# Designing a minibinder against a Streptomyces anti-sigma factor antagonist

The target is an anti-sigma factor antagonist from Streptomyces. Its binding site is a largely helical surface, rich in leucines and bordered by polar residues.

Target sequence: MSTNDEQGWLRVTQTCRSGVTVITVRGEIDHDTAGPLRLALSAAGDEAVPRVVVDLSGVTFMDSSGLNTFLTAYARFSEAGGWLRLAGPQGSPLRTLRLLGMATVLRCSATVDEALAE

Starting binder, 64 residues: MKYNARIVVRKRFRRGGEEYEIVMTLELEEVPLDFVVEVVRAIIEQIKRQRPDEAEIVVRIRRA

A model of the two together, with the target as the first chain:
């Protein structure tokens, strides 16, 4: 059941930089808010060789729904010969990534520019 | 072949006379089985690094 006070906010925008899709996420990622993020990642995965950076620097909360979303996309993009990288996780997103060691599975950089350089 | 996997991880710590537990659930959808293995391996490596007093990983896998 979603809570009636649940209106955590998620805003997803994207741009293309040097053949890389950069998805910028702001707000809170949880079961109730992750839909737009899943849609953006699904669309990026339709490319023949998806190369995607997700900018998490504006994300203030992330639970396991966020992890599930990124792990699923990571597996899909890797299978297609592409990649998924995360940029700028801090606070809650960083803690969630580290809690189960997923920072070693998901490639994390401090900034978008660093993720693009790799 | 793709699989759906649910991974429940419980870690228990005794620190300074206190005891606490961390529980987290991952739900992977439509992933290769080798990726489920990779995720579980990373969890085990985290357990080795954090050295909880007890740990449990329960993995449920079914074809997608």
């Amino acid at each position: 059941m979603s809570t009636n006070d649940e209106q955590g906010w998620l805003r997803v925008t994207q741009t293309c930089r040097s053949g890389v899709t950069v998805i910028t996420v702001r707000g809170e990622i949880d079961h109730d808010t992750a839909g737009p993020l899943r849609l953006a990642l699904s669309a990026a995965g339709d490319e023949a060789v998806p190369r995607v950076v997700v900018d998490l620097s504006g994300v203030t909360f992330m639970d396991s729904s966020g992890l599930n979303t990124f792990l699923t996309a990571y597996a899909r993009f890797s299978e297609a010969g592409g990649w998924l990288r995360l940029a700028g996780p801090q606070g809650s997103p960083l803690r969630t990534l580290r809690l189960l060691g997923m920072a070693t599975v998901l490639r994390c950089s401090a900034t978008v520019d660093e993720a693009l350089a790799e | 072949m793709k699989y759906n996997a649910r991974i429940v991880v419980r870690k228990r710590f005794r620190r300074g006379g206190e005891e606490y537990e961390i529980v987290m659930t991952l739900e992977l959808e439509e992933v290769p089985l080798d990726f489920v293995v990779e995720v579980v391996r990373a969890i085990i490596e985290q357990i080795k690094r954090q050295r909880p007093d007890e740990a449990e990983i329960v993995v449920r896998i079914r074809r997608a």

At the start, the binder's second strand lays M24, L26, L28 and V31 along target residues S64, L67, L71 and A75. From its first helix, F35 meets target L71, Y74, A75 and V105, while V39 meets M102. Binder V9, K11, I22 and Q46 gather around the target's R98 to G101 stretch, and binder K2 pairs with target E79.

All structures and outcomes here come from computational prediction, not from measurement. Each round is compared with the working design, the best one so far.

## Round 1: E27Q

What happens when E27Q removes a charge from the binder's second strand?

Result: Predicted binding is essentially unchanged, and E27 stays. Both residues hydrogen-bond to target N68 through the backbone, which may explain why this modest side-chain change matters little.

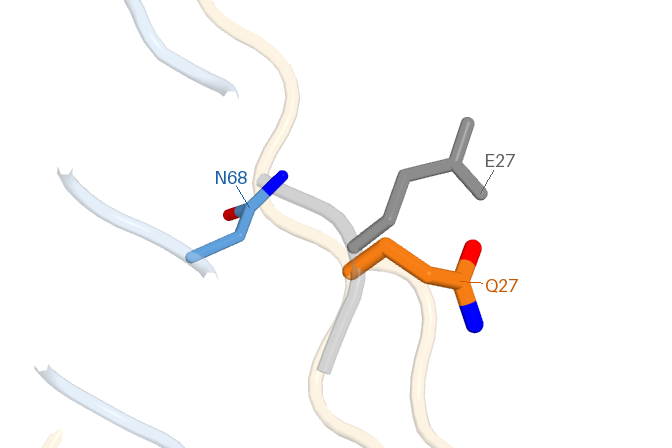
E27Q beside target N68, with the old side chain in gray, the new one in orange and the target in blue. Dashes in these pictures mark polar contacts in a single prediction; the text goes by what most predictions agree on, which may be fewer bonds.

## Round 2: E38L/I43F

How does the first helix respond to E38L/I43F?

Result: The predicted effect is strongly negative, and both are discarded. Binder E38 only grazes target Y74 and V105, as I43 does L100 and M102. The variant has no reliable bound position. Losing the charge or adding the ring could be responsible, and this round cannot separate them.

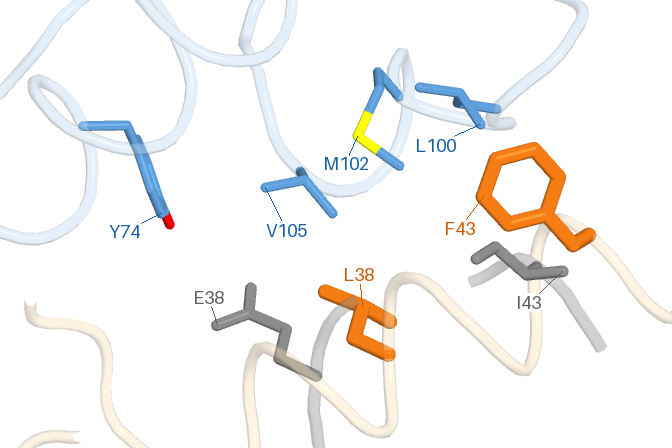
E38L/I43F with target Y74, L100, M102 and V105.

## Round 3: I22V/I43Y

What comes of I22V/I43Y, which shortens a strand residue and enlarges a helix residue?

Result: The pair is predicted to weaken binding greatly and is dropped. In the working design, I22 rests against target L99 and I43 lies at the fringe of L100 and M102; the variant's placement is uncertain. Both rounds with a ring at binder position 43 fare badly, suggesting limited room, though each includes another substitution.

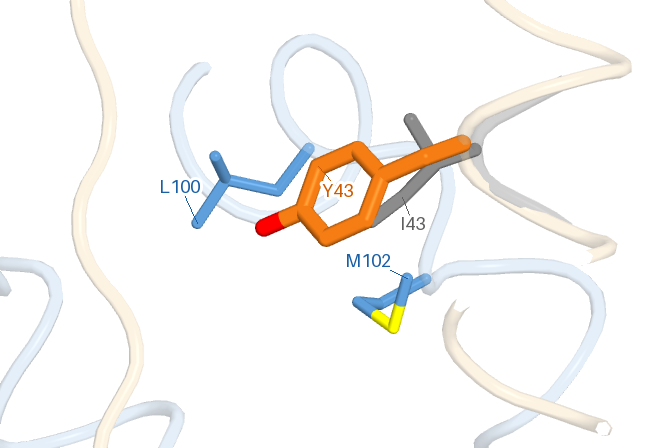
I43Y with target L100 and M102.

## Round 4: A42L

What does a larger side chain, A42L, do in the first helix?

Result: Predicted binding weakens sharply, so alanine remains. Binder A42 makes faint contact with target L100, G101, M102, T104 and V105, and with leucine no dependable complex emerges. So many close neighbours probably leave space for little more than a methyl group.

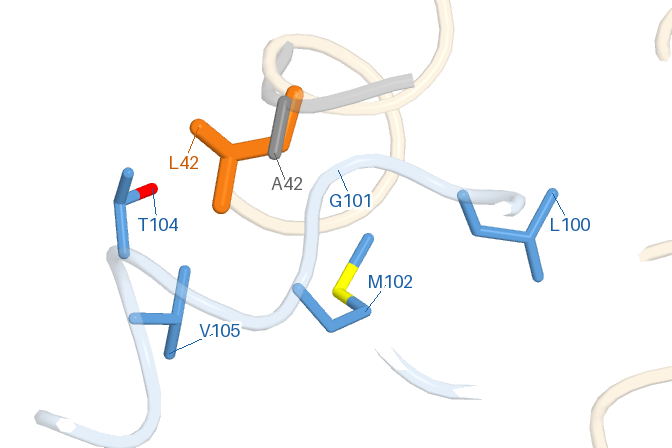
A42L among target L100, G101, M102, T104 and V105.

## Round 5: P32V/V39L

How does P32V/V39L, in the first helix and the loop before it, fare?

Result: Its predicted effect is negative, and neither substitution is kept. Binder L39 reaches target L71 and V105 as well as the M102 that valine contacts. However, position 32 loses its light touch on target A75, and binder V31 stops packing there too. Removing proline or enlarging residue 39 may shift how the binder sits.

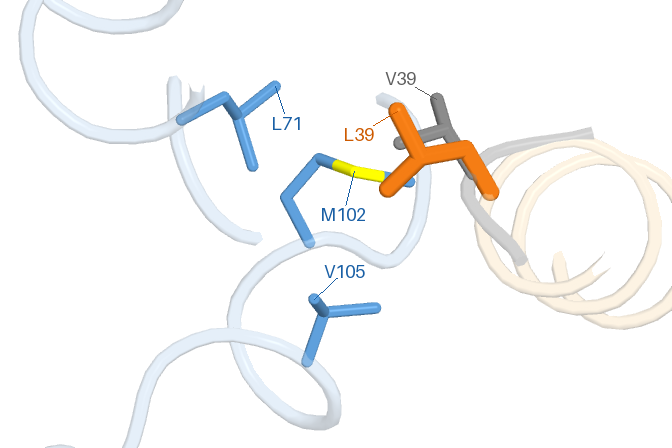
V39L with target L71, M102 and V105.

## Round 6: M24I/T25N/L26D

What follows when M24I/T25N/L26D rewrites part of the second strand?

Result: A large loss of binding is predicted, and the working design stands. Binder M24 contacts target S64, L99 and L100, T25 brushes S64, and L26 nestles among L67, L71 and L100. The variant cannot be placed reliably. Burying aspartate among leucines is a likely cost, although it is not tested alone.

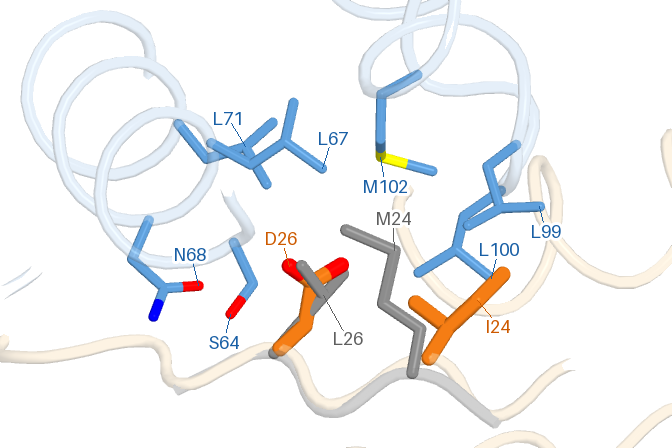
L26D and M24I, laid onto the earlier design's pose, with target S64, L67, L71, L99 and L100.

## Round 7: M24E/Q50I

What about M24E/Q50I, which adds a charge to the second strand and a hydrophobic residue to the first helix?

Result: The pair is predicted to strengthen binding and enters the working design. Of methionine's target partners, S64, L99 and L100, binder E24 keeps only L100. Position 50 loses its slight contact with target L99, and binder I22 stops packing there. These thinner contacts do not explain the gain.

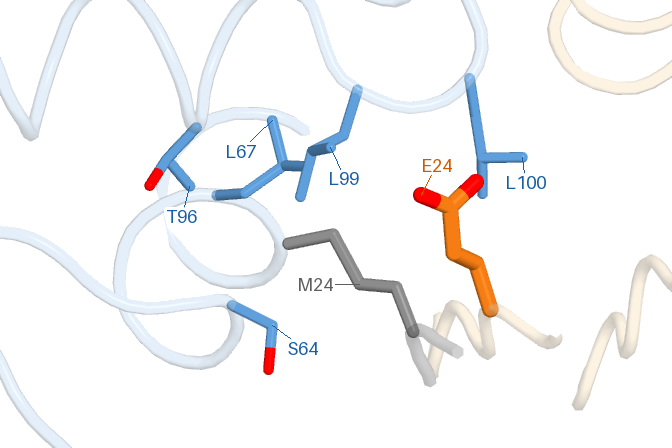
M24E with target S64, L67, T96, L99 and L100.

## Round 8: K2H

How does K2H, near the binder's N terminus, affect the design?

Result: The predicted effect is positive, and H2 is carried forward. Lysine's salt bridge with target E79 gives way to a hydrogen bond and packing against the same residue. The compact ring may fit this glutamate better than a long, flexible lysine does.

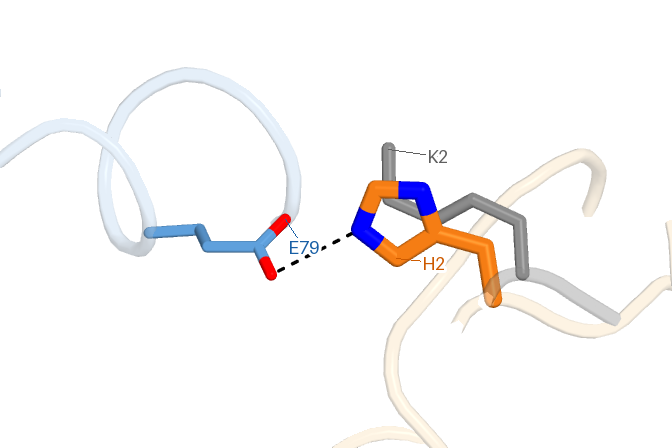
K2H beside target E79.

## Round 9: Q46N

What is the effect of Q46N, which shortens an amide side chain in the first helix?

Result: The predicted effect is about neutral, so the substitution is not adopted. In the current working design, Q46 lies against target L100 and G101. N46 does likewise and adds a hydrogen bond to the R98 backbone, while binder K11 gains one to the target's L99 backbone. Binder L26 loses contact with target M102, perhaps offsetting these gains.

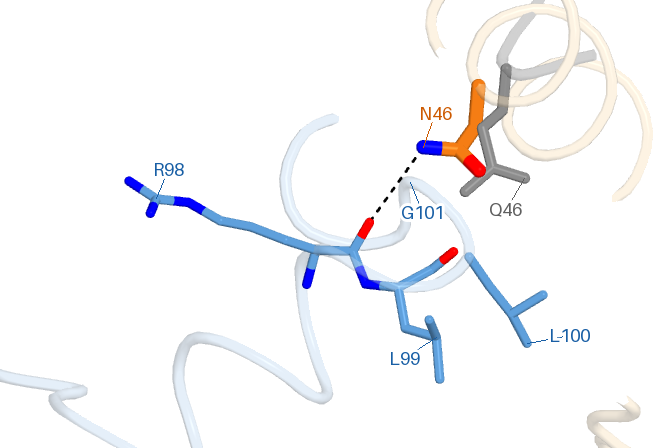
Q46N with target R98, L99, L100 and G101.

## Round 10: E24L/E27L

What if E24L/E27L turns two strand glutamates into leucines?

Result: Binding is predicted to be much weaker, and both glutamates stay. Binder residue 24 contacts target L99 and L100 either way, and residue 27 keeps its backbone bond to N68. Binder K11 and Q46 even gain hydrogen bonds to the target backbone. The contacts leave the loss unexplained, though the missing charges may matter.

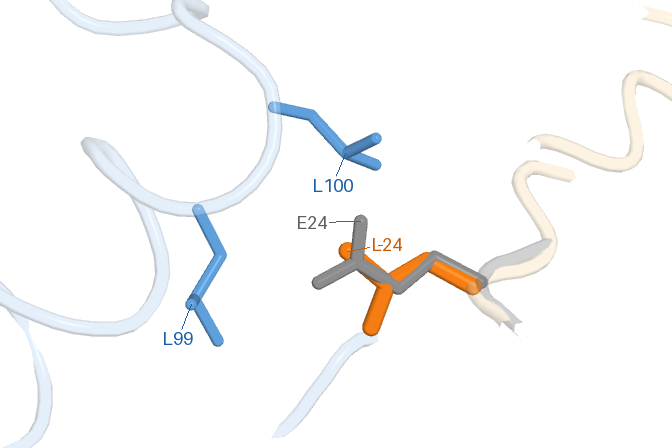
E24L with target L99 and L100.

## Round 11: E27M/Q46I

How does the design take E27M/Q46I, nonpolar replacements in strand and helix?

Result: The predicted effect is very negative, and the pair is set aside. Binder M27 retains the backbone bond to target N68, and I46 covers L100 and G101 as glutamine does. The contacts offer no explanation; one or both positions may prefer a polar side chain.

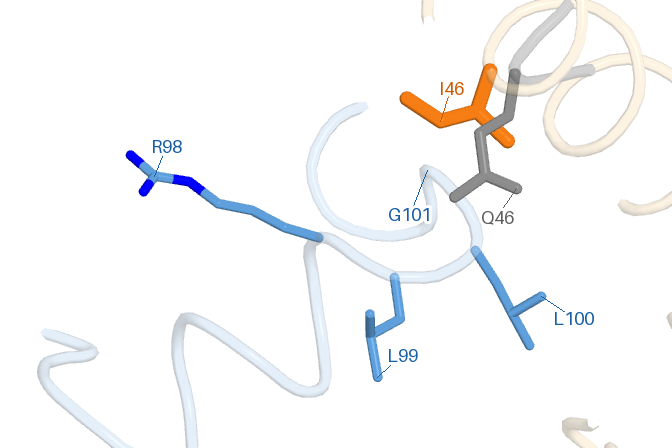
Q46I with target R98, L99, L100 and G101.

## Round 12: Q46N/I50Q

What does Q46N/I50Q do, pairing the shorter amide with the original residue 50?

Result: It is predicted to strengthen binding and becomes the working design. Binder N46 and K11 gain hydrogen bonds to the backbones of target R98 and L99, respectively, and Q50 lightly touches L99 again. Since Q46N alone is neutral, the gain appears to need Q50, by itself or together with N46. This also hints that M24E drives the gain in round 7.

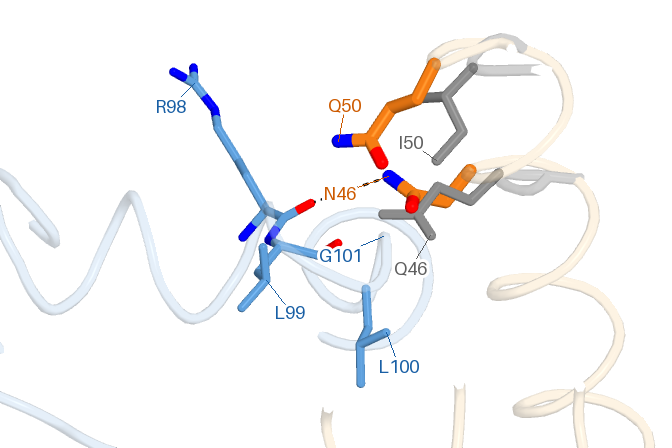
Q46N/I50Q with target R98, L99, L100 and G101.

## Round 13: K11M/V37A/I61V

What comes of K11M/V37A/I61V, spread over the first strand, first helix and third strand?

Result: The predicted effect is positive, and all three are kept. Binder M11 only skims target L99, giving up lysine's bond to its backbone. Binder Q50 now bonds to that backbone, as does N46, which leaves target R98. The backbone of binder E29 also gains a bond to target T72. Positions 37 and 61 have no consistent target contact before or after. The rearranged bonds may help, but no single substitution can take the credit.

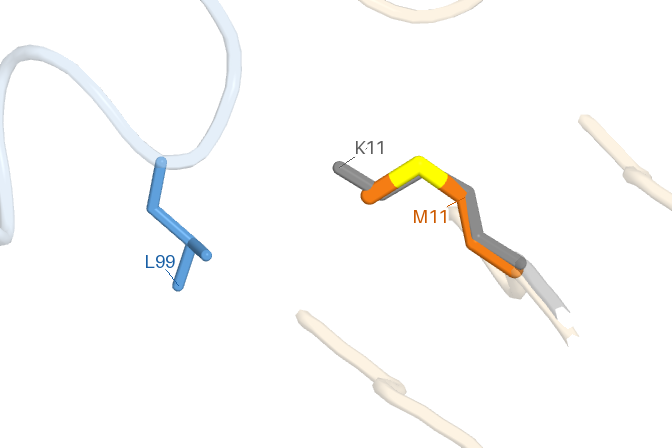
K11M beside target L99.

## Round 14: E24F/P32S

How does E24F/P32S fare, with a ring on the strand and serine in the loop?

Result: Predicted binding falls steeply, and the working design is retained. Binder F24 meets the same target L99 and L100 as glutamate, while S32 scarcely reaches target E79, against which proline packs. A lost charge, a looser loop or both could account for the drop.

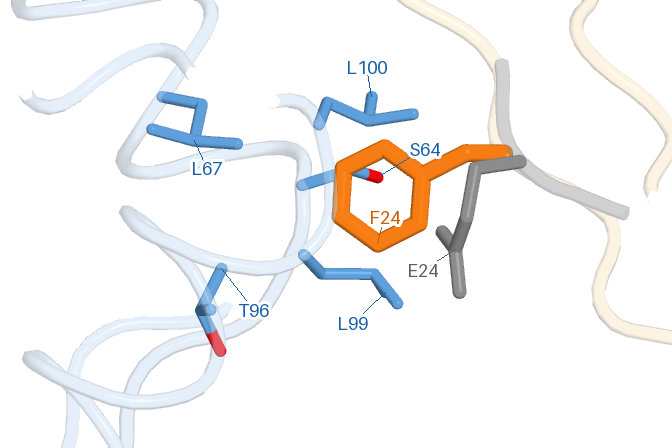
E24F with target S64, L67, T96, L99 and L100.

## Round 15: V9M/E24W

What happens when V9M/E24W adds bulk to the first two strands?

Result: The pair is predicted to weaken binding severely and is not kept. Binder M9 maintains valine's contact with target L100. W24 also keeps L100 but trades L99 for S64 and L67, and binder E29 loses its backbone bond to target T72. The added bulk may nudge the second strand out of place.

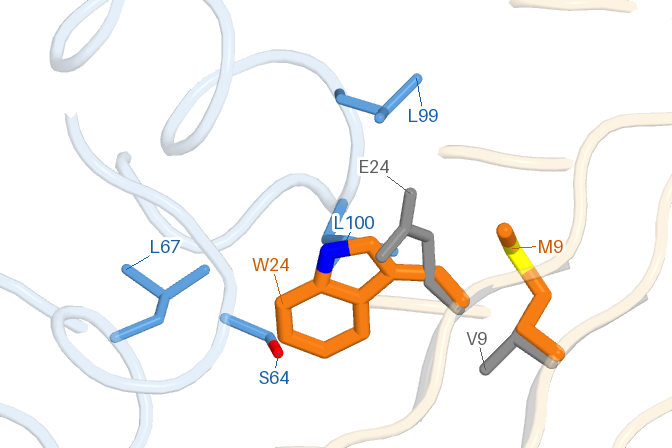
E24W and V9M with target S64, L67, L99 and L100.

## Round 16: L26S/N46M

What about L26S/N46M, making a strand position polar and a helix position nonpolar?

Result: The predicted effect is heavily negative, so both are rejected. No trustworthy bound arrangement is found. Serine probably cannot fill binder L26's place among target L67, L71 and L100, and methionine cannot reproduce N46's hydrogen bond to the target's L99 backbone. Either loss could be decisive.

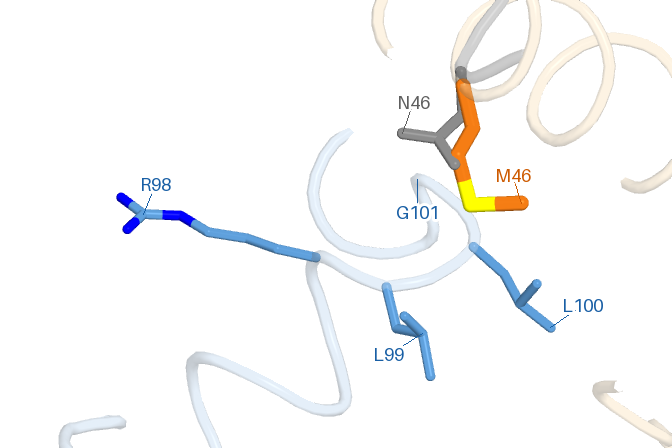
N46M, laid onto the earlier design's pose, with target R98, L99, L100 and G101.

## Round 17: E24L

What does E24L do on its own?

Result: It is predicted to weaken binding, and E24 stays. Leucine preserves the packing against target L99 and L100, but binder E29's backbone bond to target T72 disappears. This isolates a preference for glutamate over leucine. Possibly its carbon chain rests on the target leucines while its charged tip stays solvated, which none of the nonpolar residues tried here can imitate.

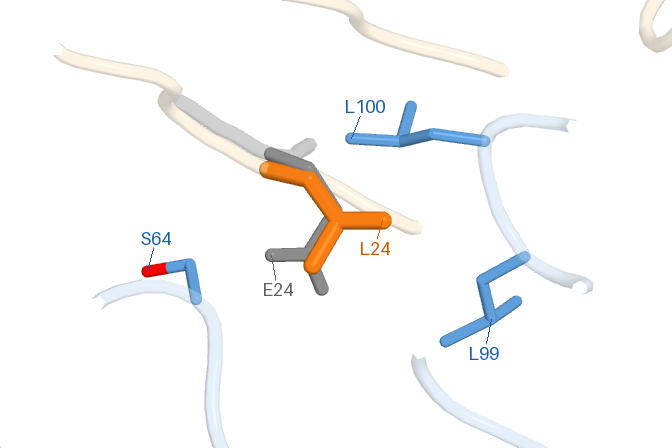
E24L with target S64, L99 and L100.

## The final design

The best design is that of round 13, which carries K2H/K11M/M24E/V37A/Q46N/I61V. It is predicted to bind far better than the start, and its interface is modelled with confidence.

Final sequence: MHYNARIVVRMRFRRGGEEYEIVETLELEEVPLDFVAEVVRAIIENIKRQRPDEAEIVVRVRRA

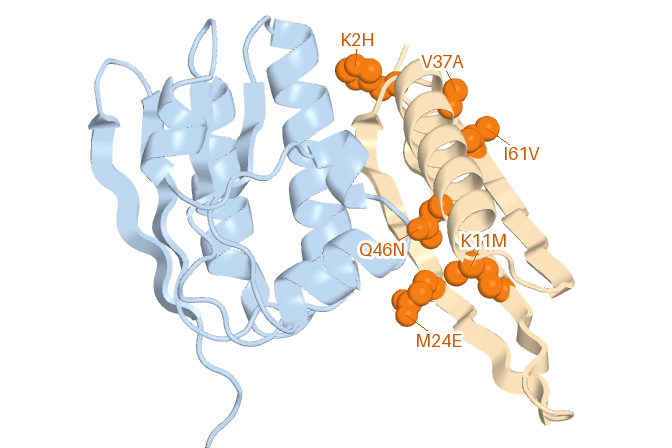
The final complex, with the target pale blue, the binder pale orange and side chains that differ from the start as orange spheres.

## What does this target want from a binder?

The predictions favor a hydrophobic centre. Binder L26, L28, V31, F35 and V39 cover target L67, L71, Y74, A75, M102 and V105, while binder V9 and I22 meet L100 and L99. Binder L28, V31 and F35 are never varied, so their importance rests on modelled contacts alone.

Around that centre, they favor polar side chains: histidine at binder position 2 against target E79, glutamate at 24 beside L99 and L100, and amides at 46 and 50 bonding to the L99 backbone. The backbone of binder E27 and E29 fastens the second strand to target N68 and T72, and binder P32 rests against E79.

The clearest things to avoid, by these predictions, are leucine in place of the binder's small A42 or charged E24. Combined substitutions also argue, less directly, against rings at 24 or 43, polar residues at 26, nonpolar residues at 27 or 46, and replacing P32. Lying next to this target's leucines is not, by itself, a reason to make a side chain larger or more hydrophobic.